# An antibody interface with Acyl carrier protein 1

The target is Acyl carrier protein 1: MDNIEQRVKKIVAEQLGVAEADIKNESSFVNDLGADSLDTVELVMALEDEFGMEIPDEEAEKITTVQQAIDYARANVKA

Starting antibody Fv, numbered sequentially along each chain: VH: EVQLVQSGAEVKKPGESLKISCKASGYTRTIKFVGWVRQMPGKGLEWMGIIEESDSVTRYSPSFQGQVTISADKSISTAYLQWSSLKASDTAMYYCARLDLRRRFFLYWGQGTLVTVSS VL: DIQMTQSPSSLSASVGDRVTITCQASQDIRRYLNWYQQKPGKAPKLLIYDATSLQTGVPSRFSGSGSGTDFTLTISSLQPEDIATYYCQQGKRPFSMTFGQGTKVEIK

Every structure and change in binding here comes from computation, not measurement.

## Around target S37 and L38

Heavy-chain E52 hydrogen-bonds to target S37 and touches L38, light-chain R30 rests against target D49, and light-chain R93 forms a salt bridge with target E42. What happens with heavy-chain E52N plus light-chain R30L and R93K?

Prediction: Predicted affinity increases, and this mutant becomes the template for further mutations. N52 keeps the hydrogen bond, L30 still meets target D49, and K93 loses steady contact. Heavy-chain R104 gains bonds to target E48 and the M45 backbone. Removing a negative charge may suit this acidic target, but no mutation is tested alone.

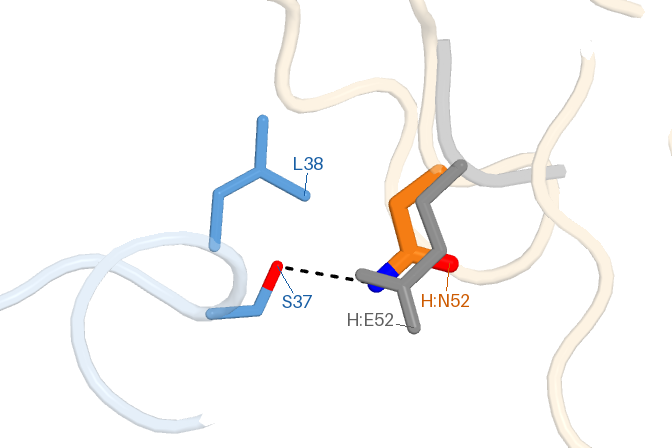
Heavy-chain E52N, with the old side chain gray, the new one orange, and target S37 and L38 blue. These views use one predicted model apiece and draw its polar contacts as dashes; the text follows the consensus of the predictions, so the two can differ.

Light-chain F95 lies against target L38, V41 and E42, while light-chain R31 has no steady partner. What if light-chain R31K and F95L accompany heavy-chain N52L, which replaces a partner of target S37?

Prediction: Modelled affinity decreases. L52 touches target L38 but has no side-chain group to bond with S37, a plausible cost. L95 misses target V41, and heavy-chain R104 loses its new bonds.

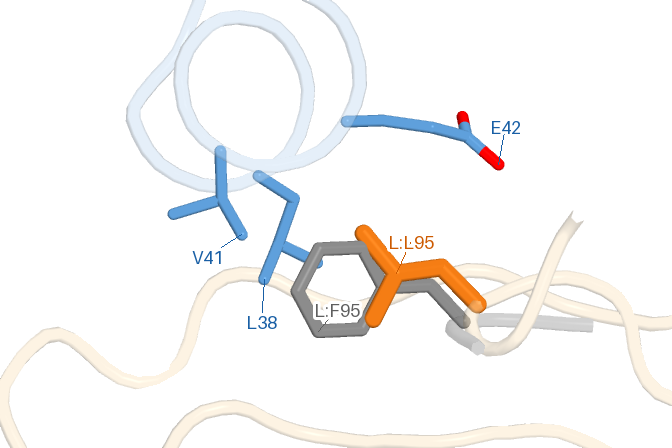
Light-chain F95L beside target L38, V41 and E42.

How about heavy-chain I50L and V57I with light-chain Y32I? In the template, I50 grazes target L38, V57 contacts target D36 and L38, and Y32 hydrogen-bonds to target D49.

Prediction: This mutant decreases predicted affinity. L50 sits more firmly against target L38 and I57 keeps both contacts, but I32 lets go of target D49. That lost hydrogen bond may outweigh the added packing.

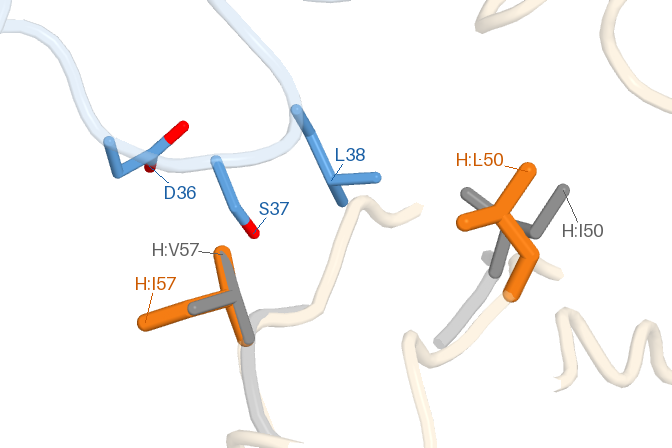
Heavy-chain V57I and I50L near target D36, S37 and L38.

Heavy-chain R59 forms salt bridges with target D36, D39 and E42 and leans on L38, while light-chain L30 touches target D49. What follows from heavy-chain R59Y and light-chain L30R?

Prediction: Computed affinity decreases sharply, and the complex cannot be modelled reliably. The starting design accommodates light-chain R30, so the likelier cause is losing a positive charge amid three acidic side chains.

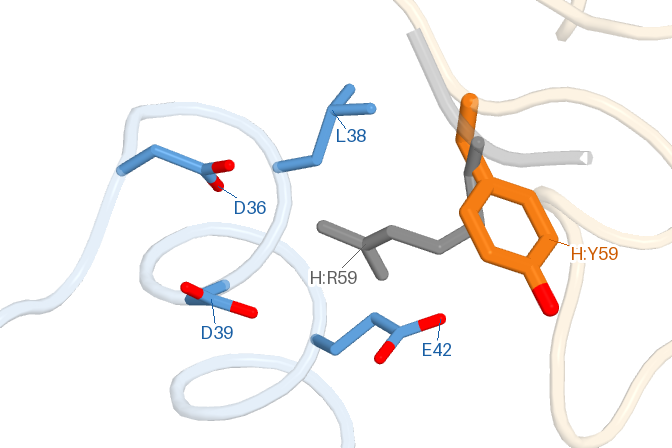
Heavy-chain R59Y with target D36, L38, D39 and E42.

What do light-chain R31K and F95L do by themselves, replacing the unpartnered arginine and the ring against target L38, V41 and E42?

Prediction: Predicted affinity increases, and both mutations join the template. L95 holds all three contacts, perhaps fitting the helix more easily than a rigid ring, and K31 brushes target E54. The earlier mutant with this pair differs only by heavy-chain N52L, which marks that mutation as its liability.

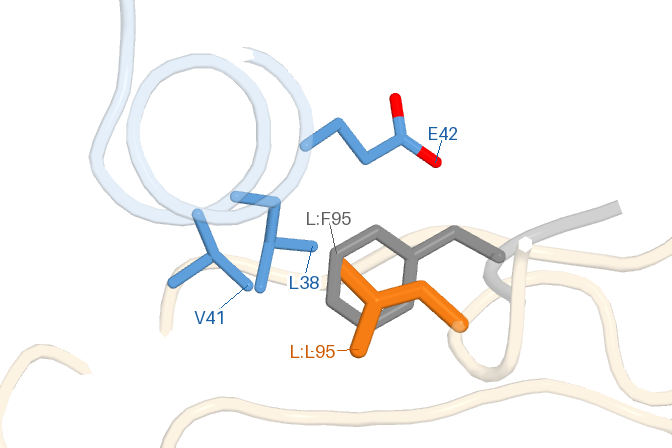
Light-chain F95L against target L38, V41 and E42.

## Target D49 to E61, and the L38 helix

Heavy-chain V57 contacts target D36 and L38, and heavy-chain R102 skims target D57. Light-chain Y32 bonds to target D49, while light-chain S96 has no lasting contact. How does a mutant with heavy-chain V57T and R102F plus light-chain Y32F and S96T fare?

Prediction: Its modelled affinity decreases. T57 adds a hydrogen bond to target S37, F102 settles against target I55, P56 and A60, and T96 stays unengaged. F32, lacking the hydroxyl, scarcely reaches target D49. Losing that bond and a positive charge may cost more than the new contacts return.

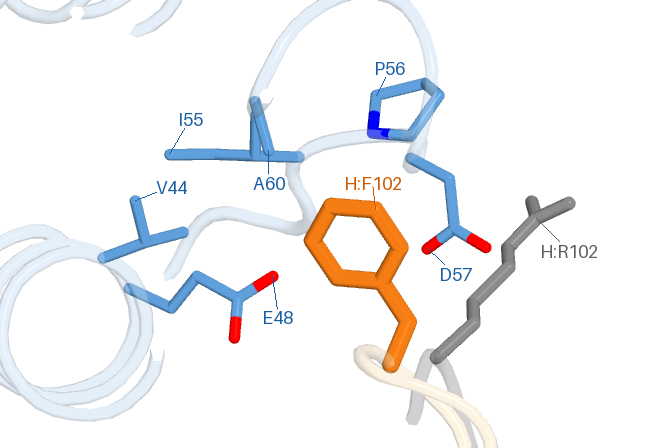
Heavy-chain R102F among target residues including I55, P56, D57 and A60.

In CDR-H1, heavy-chain R29 and T30 make no steady contact, while F33 covers target L38 and V41. What if heavy-chain R29G, T30L and F33L come with light-chain Y32H, changing a partner of target D49?

Prediction: The set increases predicted affinity and is carried forward. Heavy-chain L30 reaches target D57, E58 and E61, L33 keeps both hydrophobic contacts, and G29 makes none. H32 preserves the hydrogen bond to target D49, which also gains a salt bridge from light-chain K92. A wider footprint is a likely explanation.

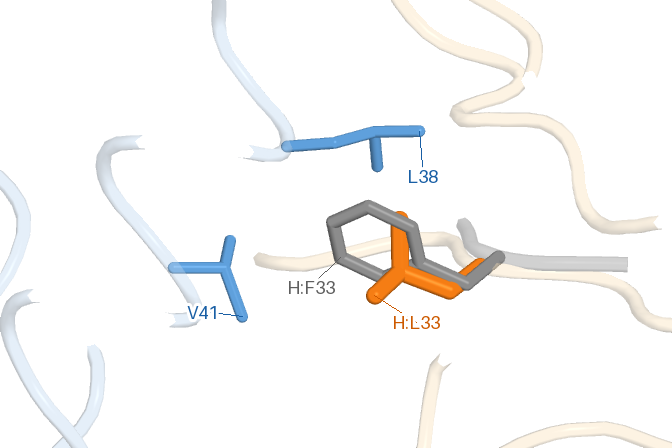
Heavy-chain F33L next to target L38 and V41.

Heavy-chain L30 now meets target D57, E58 and E61, and light-chain L95 meets target L38, V41 and E42. What comes of reverting them through L30T and L95F?

Prediction: Expected affinity decreases. F95 touches the same three residues, but T30 falls out of contact, and heavy-chain R59 loses its bridge to target E42. Threonine may be too short for leucine's role.

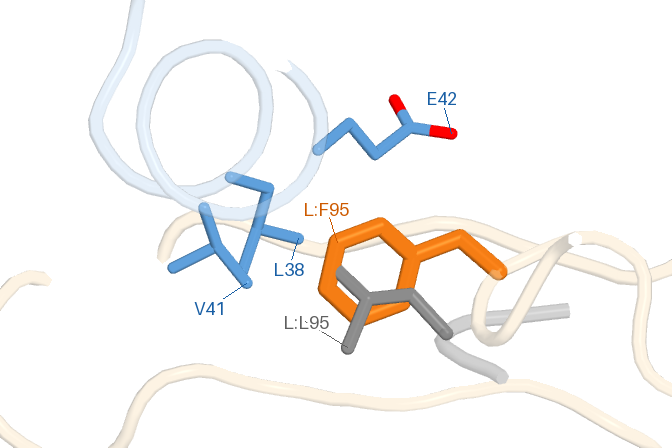
Light-chain L95F alongside target L38, V41 and E42.

Suppose those leucines change through heavy-chain L30P and light-chain L95I, together with heavy-chain L33S, which faces target L38 and V41, and light-chain K93T at an unengaged position. Which way does the prediction go?

Prediction: There is a decrease in computed affinity. T93 hydrogen-bonds to target E42 and heavy-chain R102 gains polar contacts, but P30 and S33 disengage and I95 misses target V41. The new bonds apparently cannot replace the lost packing.

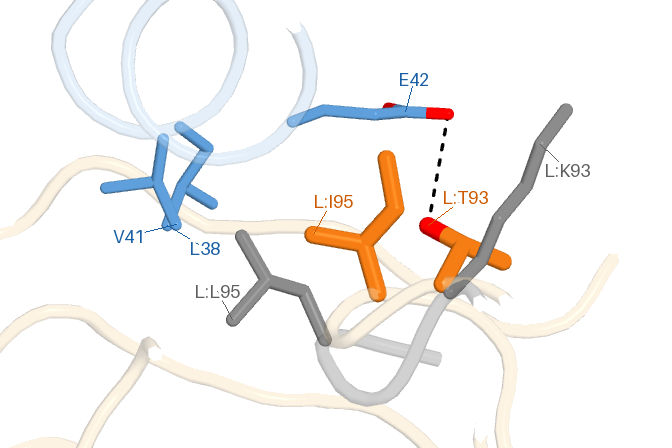
Light-chain L95I and K93T with target L38, V41 and E42.

What about heavy-chain L30T, N52L and S54N? L30 lies along target D57, E58 and E61, N52 bonds to target S37, and S54 has no stable partner.

Prediction: Predicted affinity decreases. T30 only grazes target E61, L52 trades its hydrogen bond for contact with target L38, and N54 finds no partner. Both losses echo earlier mutants and probably contribute.

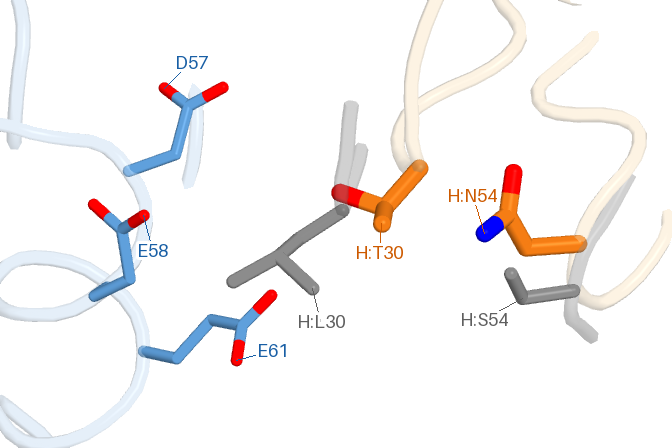
Heavy-chain L30T and S54N, shown with target D57, E58 and E61.

Heavy-chain L30 rests on that same acidic stretch, and heavy-chain I50 lightly touches target L38. What do the charges introduced by L30D and I50K do?

Prediction: Together they decrease modelled affinity. D30 places a negative charge close to target E61, where repulsion is likely. K50 still only brushes target L38, and heavy-chain R59 parts from target E42.

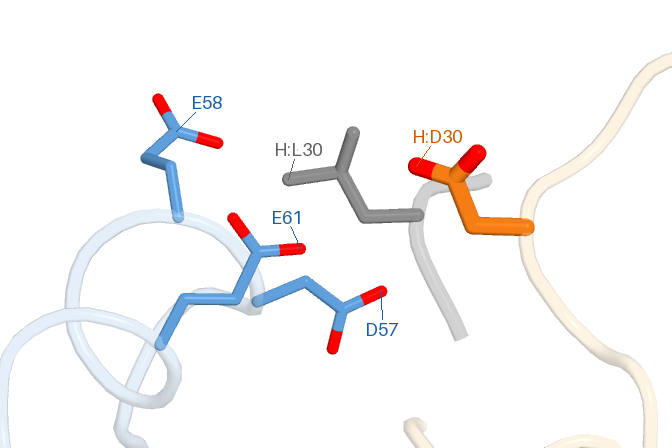
Heavy-chain L30D near target D57, E58 and E61.

## Along target D36 to D49

Light-chain K92 pairs with target D49, and light-chain P94 touches target M45. Heavy-chain V34 and S54 lack steady contacts. Where do heavy-chain V34T and S54D with light-chain K92Y and P94A lead?

Prediction: Predicted affinity is essentially unchanged, so the template stays. Y92 lies against target D49 without the salt bridge, A94 still meets target M45, and T34 and D54 remain unengaged. These positions seem tolerant, though opposing effects could cancel.

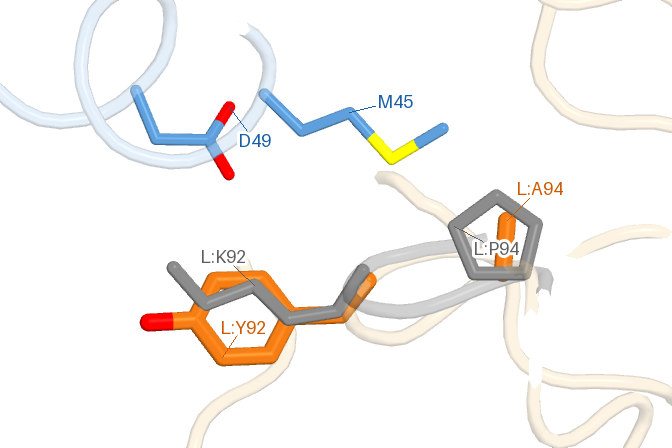
Light-chain K92Y and P94A beside target M45 and D49.

Heavy-chain L33 covers target L38 and V41, heavy-chain R59 bridges target D36, D39 and E42, and light-chain L30 touches target D49. What results from heavy-chain L33A and R59G plus light-chain L30M?

Prediction: A large decrease in predicted affinity follows. M30 keeps its contact, but A33 loses both of its own, and G59 retains only a faint touch on target L38. Both mutants lacking R59 fall steeply, suggesting that its salt bridges matter, although neither isolates it.

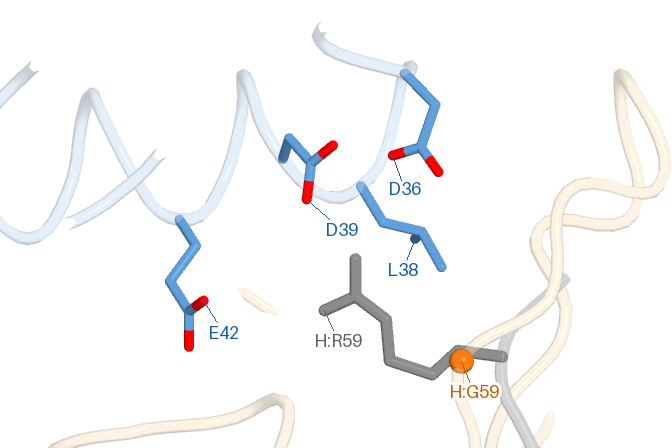
Heavy-chain R59G with target D36, L38, D39 and E42.

Neither heavy-chain V34 nor heavy-chain F105 contacts the target steadily. What should we expect from V34T and F105A?

Prediction: Computed affinity increases, making this mutant the template. Neither new residue engages the target, while heavy-chain L33 loses target L38 and heavy-chain R59 loses target E42. The contacts do not explain the gain.

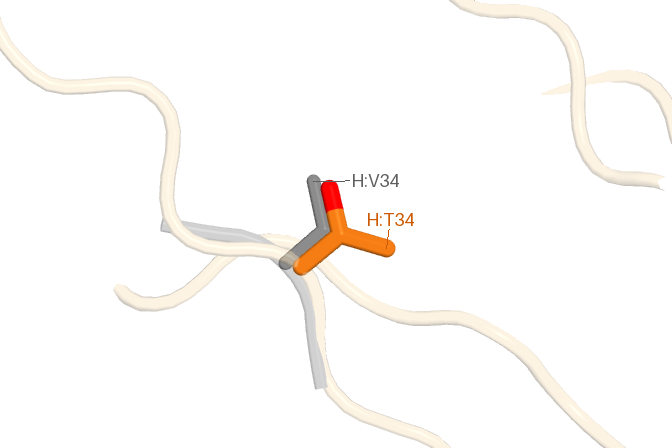
Heavy-chain V34T, with no target residue near enough to draw.

Heavy-chain L30 now touches target E61. Heavy-chain R104 lies on target M45, bonds to its backbone, and bridges target E48 and D49. What happens with heavy-chain L30G and R104N?

Prediction: Modelled affinity decreases. G30 has no contact, and N104 keeps only the packing against target M45. Short, neutral asparagine cannot form the salt bridges, which probably adds to the cost of losing leucine.

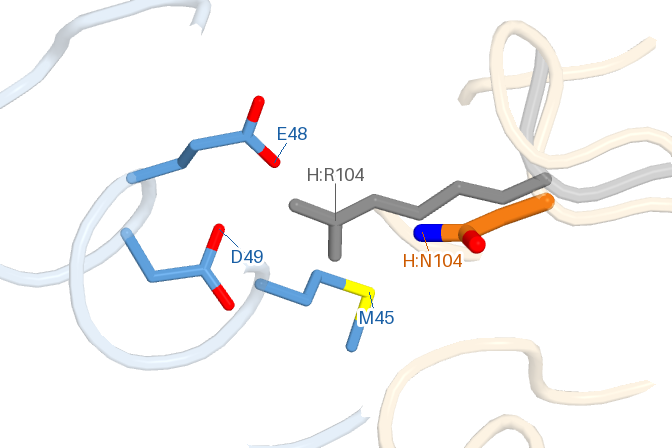
Heavy-chain R104N facing target M45, E48 and D49.

## The whole interface

The best design carries heavy-chain R29G, T30L, F33L, V34T, E52N and F105A, with light-chain R30L, R31K, Y32H, R93K and F95L. Its predicted affinity is far above that of the start, and its interface is modelled with confidence.

Final sequence: VH: EVQLVQSGAEVKKPGESLKISCKASGYTGLIKLTGWVRQMPGKGLEWMGIINESDSVTRYSPSFQGQVTISADKSISTAYLQWSSLKASDTAMYYCARLDLRRRAFLYWGQGTLVTVSS VL: DIQMTQSPSSLSASVGDRVTITCQASQDILKHLNWYQQKPGKAPKLLIYDATSLQTGVPSRFSGSGSGTDFTLTISSLQPEDIATYYCQQGKKPLSMTFGQGTKVEIK

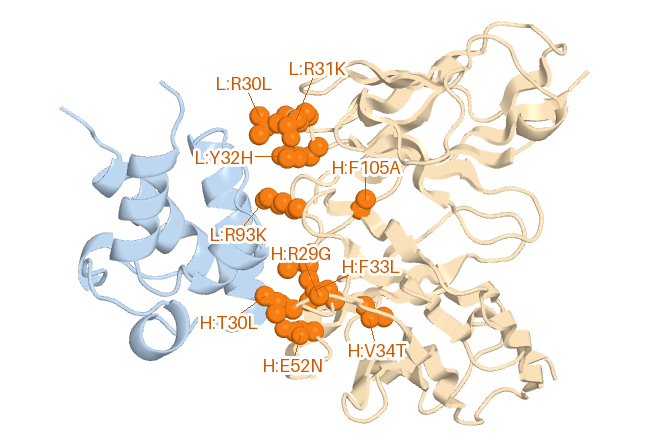
The final complex, with the target pale blue, the binder pale orange, and side chains that differ from the start as orange spheres.

The predictions favor positive charge facing the target's acidic clusters: heavy-chain R59 at target D36 and D39, and heavy-chain R104 at target E48 and D49. They also favor hydrogen-bonding side chains, with heavy-chain N52 joining heavy-chain D55 at target S37, and histidine or tyrosine at light-chain 32 for target D49. Leucine is the preferred packing residue at light-chain 95, against target L38, V41 and E42, and at heavy-chain 30, against target E61.

Most mutations come in groups, so individual roles remain inferences. With that caution, the predictions argue against removing either arginine, putting purely hydrophobic residues at heavy-chain 52 or light-chain 32, shrinking heavy-chain 33 to alanine or serine, or making heavy-chain 30 small or acidic.